# Designing a minibinder against a tRNA-guanine transglycosylase-like protein

The target was a tRNA-guanine(15) transglycosylase-like domain-containing protein from Pseudomonadota.

Target sequence: MDMFDCVMPTRNARNGHLFTSEGTVKIRNAKHRFDTRPLDEECDCHTCKSFSRGYLHHLDRCNEMLGSMLNTIHNLRYYQRVMADLRAAIEAGTLTTFVEGFYARRGLPVPPLSQP

Starting binder: DPFDFFSELRSALESDKAEAVFEFLRAIDRSDKSFYPLFKKADDRELLDEFLDDYAELHEQLGSIARLARNGDEEDLDLFFEFMKFLAREFPQ

Every structure and every verdict on binding here came from computation rather than from experiment.

## Along helix 3 and its neighbours

The first trial, A69M, ranked far better than the start and became the reference. The binder's Ala69, on helix 3, had made no steady contact, whereas methionine reached the target's Ile90. The longer, flexible side chain probably covered hydrophobic surface that alanine left exposed.

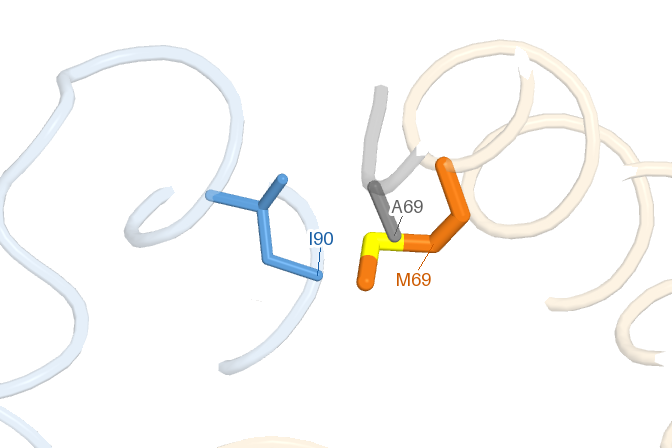
A69M beside the target's Ile90, with the old side chain gray, the new one orange and target residues blue. In every panel, a dashed line is a polar contact in that particular model; the description keeps to bonds found in a majority of the models.

With L62G+F83L, predicted affinity fell sharply. The binder's Leu62 had rested on the target's Met83, while its Phe83, on helix 4, had nestled among the target's Val82, Leu86, Phe98, Val99 and Phe102. Both swaps removed hydrophobic bulk, and either might explain why no reliable pose emerged.

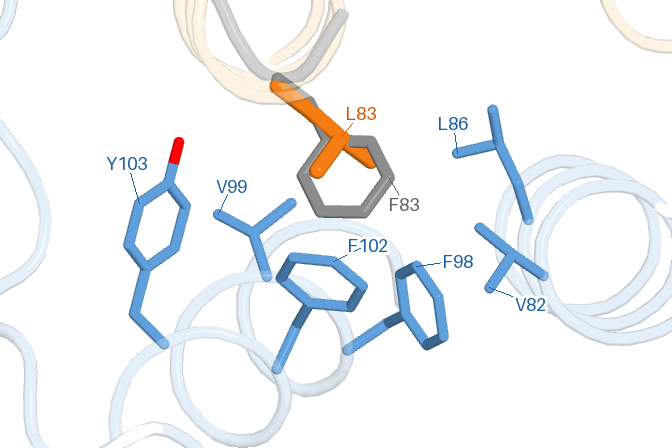
F83L with the target's Val82, Leu86, Phe98, Val99, Phe102 and Tyr103.

E23A+F24M+L47Y left the ranking about level, so the reference stayed. On helix 3, Tyr47 kept leucine's contacts with the target's His46 and Met69 and added Leu66, Leu70 and Ile73. On helix 2, however, both swaps lost touch with the target's Phe4. Gains and losses may have cancelled.

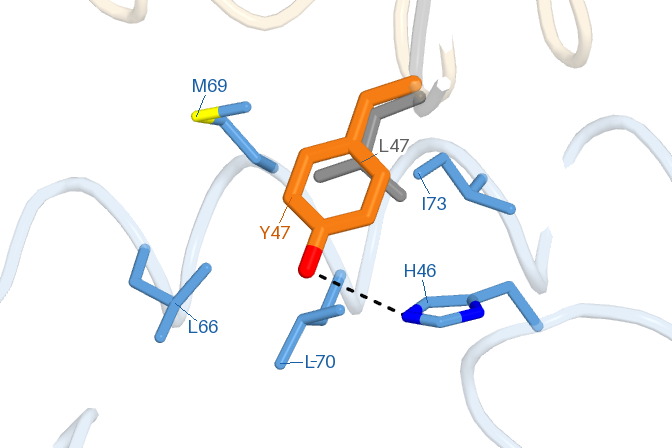
L47Y with the target's His46, Leu66, Met69, Leu70 and Ile73.

The next trial, E50T+L79H, ranked worse. Threonine gave up Glu50's salt bridge to the target's Arg77 and its hydrogen bond to the backbone of His46. On helix 4, His79 formed a hydrogen bond to the target's Thr96 but lost Leu113. That new bond apparently did not make up for the losses.

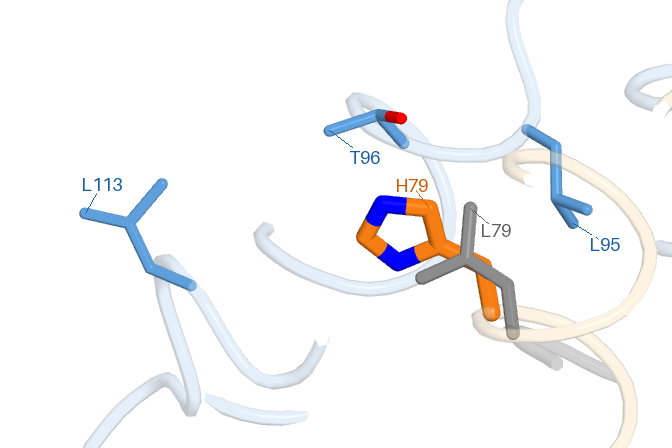
L79H with the target's Leu95, Thr96 and Leu113.

D54R, on its own, brought a large decrease in predicted affinity. Asp54, in the middle of helix 3, had paired with the target's Arg77. Arginine put positive charge against positive charge, and the binder's Glu50 lost its bridge to Arg77 as well. Repulsion was the likely cause.

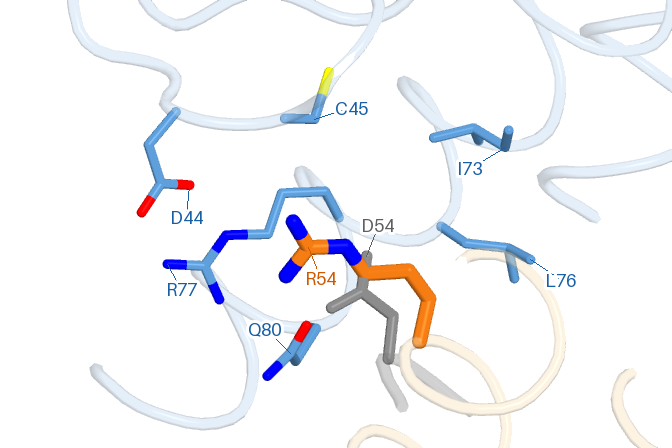
D54R with nearby target residues, including Leu76, Arg77 and Gln80.

## Around helix 2

I28A+L79F+F86L ranked far worse. The binder's Ile28, on helix 2, had touched the target's Tyr79. On helix 4, Leu79 had met the target's Leu95, Thr96 and Leu113, and Phe86 its Phe102, Tyr103 and Leu108. Two side chains shrank and one grew, and with no trustworthy pose, we could not single out a cause.

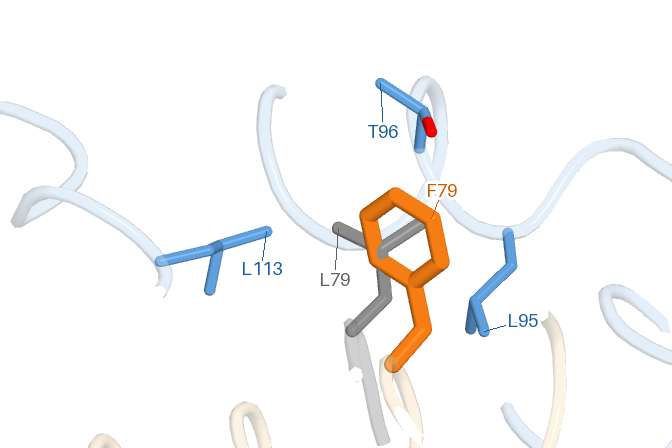
L79F with the target's Leu95, Thr96 and Leu113.

Predicted affinity hardly moved with S31Y+Q61E, and neither swap was kept. The binder's residue 31 traded the target's Met8 for Thr72. On helix 3, Glu61 turned glutamine's hydrogen bond with the target's Arg87 into a salt bridge. The pair exchanged contacts without a clear net benefit.

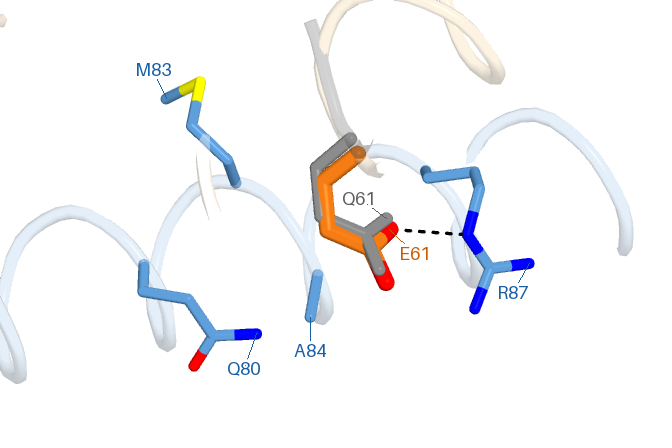
Q61E with the target's Gln80, Met83, Ala84 and Arg87.

F5I+I28P lowered predicted affinity greatly. Position 5, on helix 1, had no steady contact before or after, but Pro28 lost isoleucine's hold on the target's Tyr79. The pose shifted, and the binder's Phe35 and Leu38 lost contacts too. Proline lacks the amide hydrogen a helix needs, so it may have disturbed helix 2.

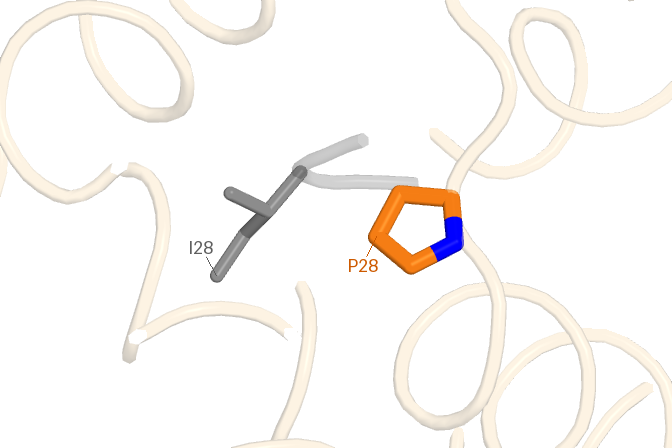
I28P, with the old binder laid onto the new pose and no target residue close enough to draw.

L9N+S34V ranked about the same as the reference and was set aside. Neither leucine nor asparagine at position 9 engaged the target, and Val34, like the serine before it, only grazed the target's Arg14. Such peripheral positions probably had little to gain or lose from these swaps.

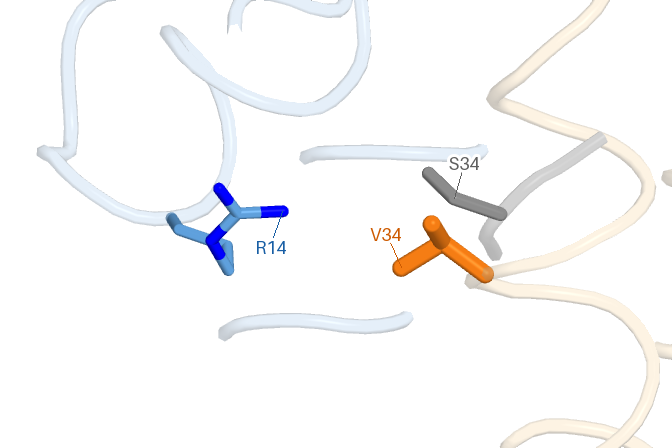
S34V beside the target's Arg14.

## Helix 3, helix 4 and the tail

L58I+D78W ranked better and became the reference. On helix 3, Ile58 kept the target's Tyr79 and Gln80 while exchanging Met83 for Leu76. On helix 4, Asp78 had merely brushed the target's Ser114, whereas tryptophan lay along Leu113 through Pro116. A broad ring suits such an exposed loop, though either swap could have supplied the gain.

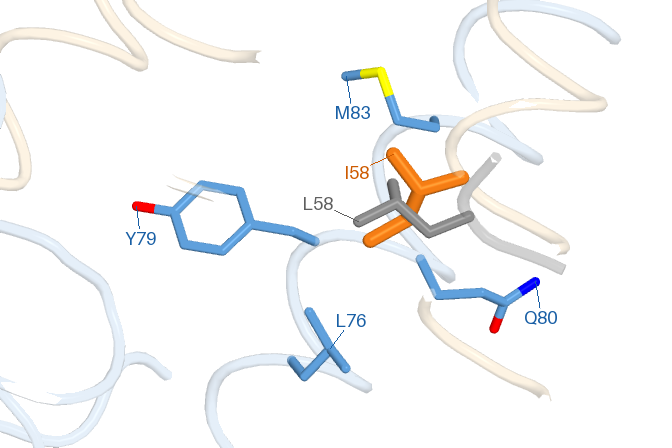
L58I with the target's Leu76, Tyr79, Gln80 and Met83.

Predicted affinity increased with F39L+F91I, and both swaps were carried forward. On helix 2, Leu39 settled against the target's Met69, which phenylalanine had scarcely reached. In the binder's tail, Ile91 kept the target's Tyr79 but let go of Phe19. Elsewhere, the binder's Ile58 gained the target's Met83, and its Phe83 gained Tyr103. The smaller side chains may have let the surfaces fit more closely.

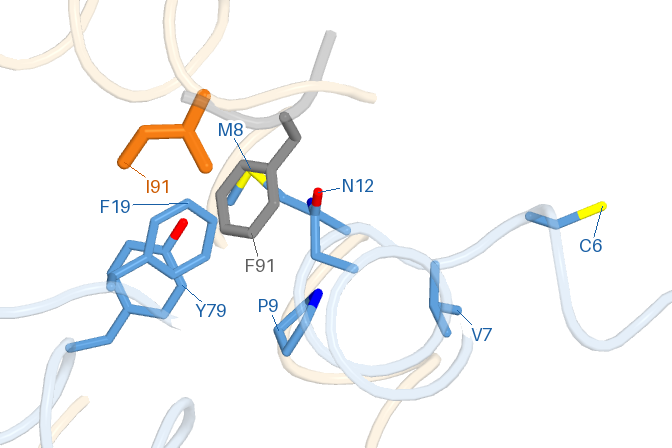
F91I with nearby target residues, including Asn12, Phe19 and Tyr79.

Q61E+F83Y ranked far worse. The binder's Gln61 had lain against the target's Met83 and Ala84, and its Phe83 in the hydrophobic pocket running from the target's Val82 to Tyr103. No dependable pose was found. Burying tyrosine's hydroxyl there could be costly, but the new charge at 61 was also a suspect.

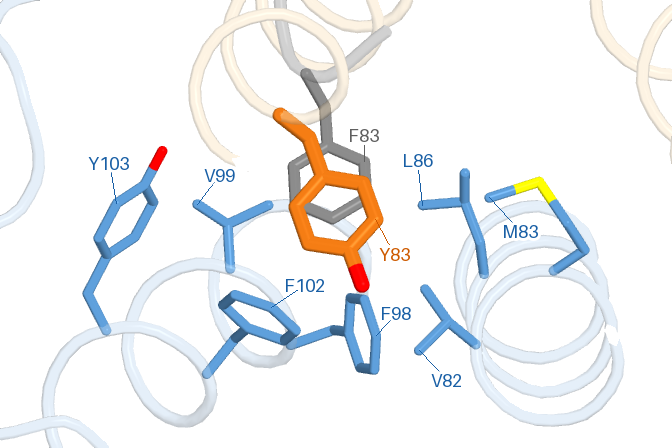
F83Y with the target's Val82, Met83, Leu86, Phe98, Val99, Phe102 and Tyr103.

S64W+F83Y also cut predicted affinity steeply, again leaving no convincing pose. Ser64, on helix 3, had sat against the target's Arg87, where tryptophan might not fit. Still, every trial that replaced the binder's Phe83 had lost the pose, suggesting a selective pocket, although that position was never changed alone.

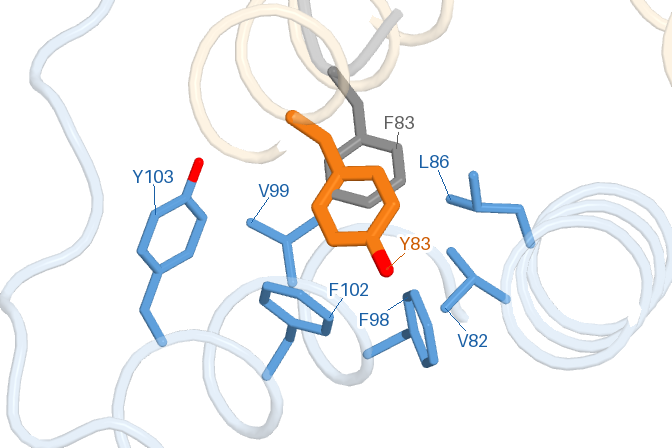
F83Y with the target's Val82, Leu86, Phe98, Val99, Phe102 and Tyr103.

## Facing the target's long helix

For I28L+R30Q, predicted affinity decreased. Position 30 made no steady contact either way. Leu28 touched the target's Pro9 in place of isoleucine's partners, Leu76 and Tyr79, and the binder's Phe24 and Ile58 both lost the target's Met83. Side-chain shape seemed to matter at 28, even with size and hydrophobicity preserved.

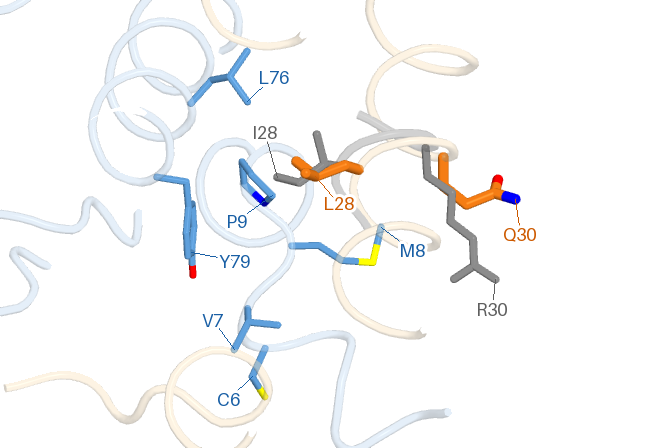
I28L and R30Q with nearby target residues, including Pro9, Leu76 and Tyr79.

Tried alone, Q61E ranked far worse. Glutamate kept the target's Met83 and Ala84 and even bridged to Arg87, but the binder's Ile28, Asp54 and Ile58 lost the target's Tyr79, Gln80 and Met83, respectively. The same swap had made little difference alongside S31Y on an earlier reference, so its cost probably depended on the surrounding packing.

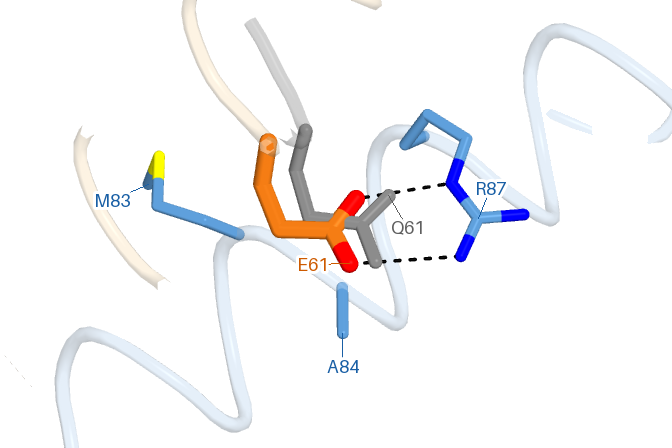
Q61E with the target's Met83, Ala84 and Arg87.

S31Y+S34R+L79V raised predicted affinity and became the reference. Ser31 had contacted the target's Pro9 and Thr10; tyrosine instead lay against Thr72, Asn75 and Leu76, hydrogen bonding to Asn75. The binder's Arg34 only skimmed the target's Cys6, and its Val79 kept the target's Leu95, Val99 and Leu113 while releasing Thr96. Tyrosine's ring and hydroxyl plausibly helped, but no trial isolated them, and S31Y+Q61E had brought no gain.

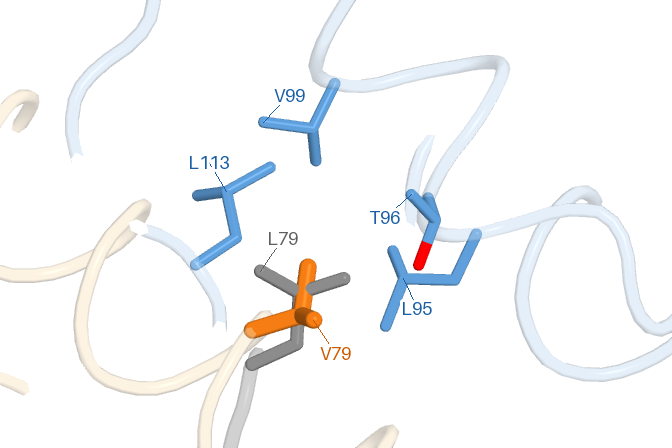
L79V with the target's Leu95, Thr96, Val99 and Leu113.

K41L+I58R ranked far worse. Position 41, on helix 2, stayed clear of the target. Ile58 had been lodged among the target's Leu76, Tyr79, Gln80 and Met83, but arginine held none of them, and the binder took a different pose. This largely hydrophobic patch likely could not accommodate a long, charged side chain.

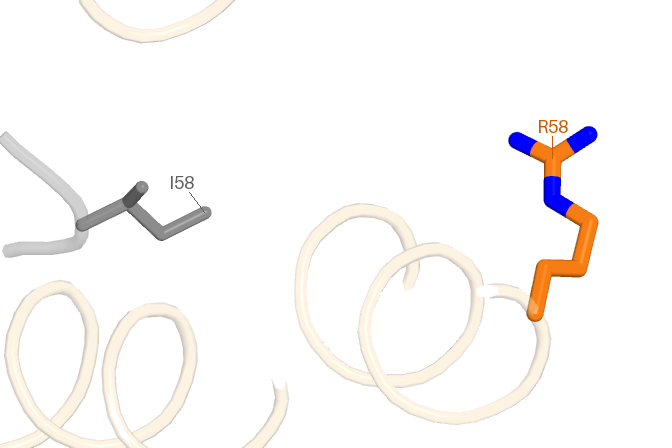
I58R, with the old binder laid onto the new pose and no target residue close enough to draw.

D54R+E75K produced a large drop in predicted affinity. On helix 4, Lys75 made only glancing contact with the target's Thr96, where glutamate had made no steady one. The binder's Arg54 again faced the target's Arg77, and the salt bridges from positions 50 and 54 vanished. The earlier trial of D54R alone pointed to that charge reversal as the main cause.

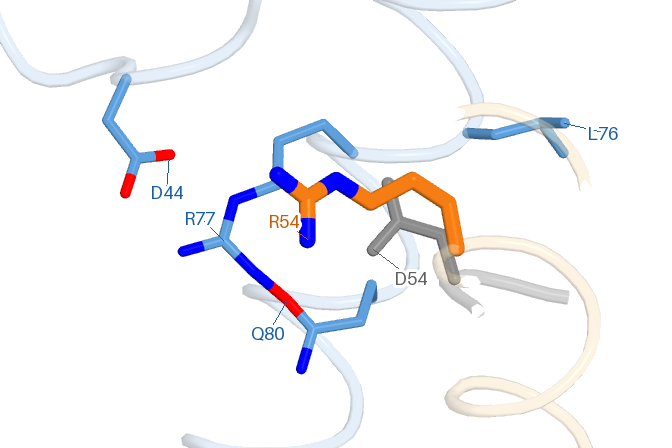
D54R with the target's Asp44, Leu76, Arg77 and Gln80.

## The interface as a whole

The best design carried S31Y+S34R+F39L+L58I+A69M+D78W+L79V+F91I. It ranked far better than the start, with a confidently predicted interface.

Final binder: DPFDFFSELRSALESDKAEAVFEFLRAIDRYDKRFYPLLKKADDRELLDEFLDDYAEIHEQLGSIARLMRNGDEEDLWVFFEFMKFLAREIPQ

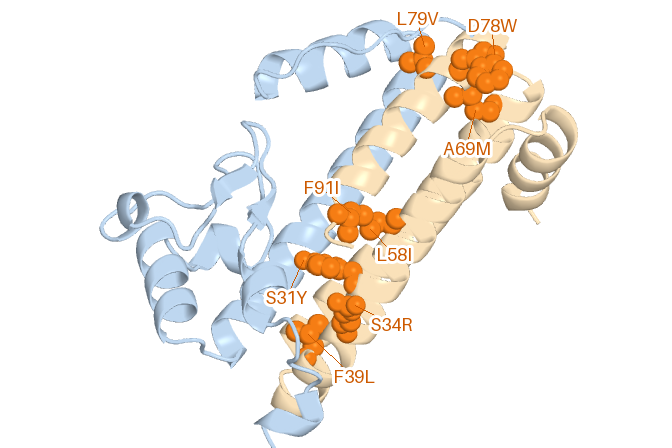
The final complex, with the target pale blue, the binder pale orange and side chains that differ from the start as orange spheres.

So what did this target want? The predictions favored broad hydrophobic coverage: phenylalanine at binder position 83 in the pocket around the target's Phe98 and Phe102, isoleucines at 28 and 58 against its Leu76 and Tyr79, and methionine at 69 reaching its Ile90. They also favored acidic residues at binder positions 50 and 54, facing the target's Arg77, and neutral glutamine at 61. Of these preferences, only those at 54, 61 and 69 were tested singly.

Around that core, the better-ranked combinations placed tyrosine at 31 beside the target's Asn75, tryptophan at 78 by its terminal loop, and aliphatic side chains at 39, 79 and 91. The predictions argued against positive charge at 54 or 58, proline within helix 2, replacing the binder's Phe83, and accepting a new salt bridge at the expense of nearby packing.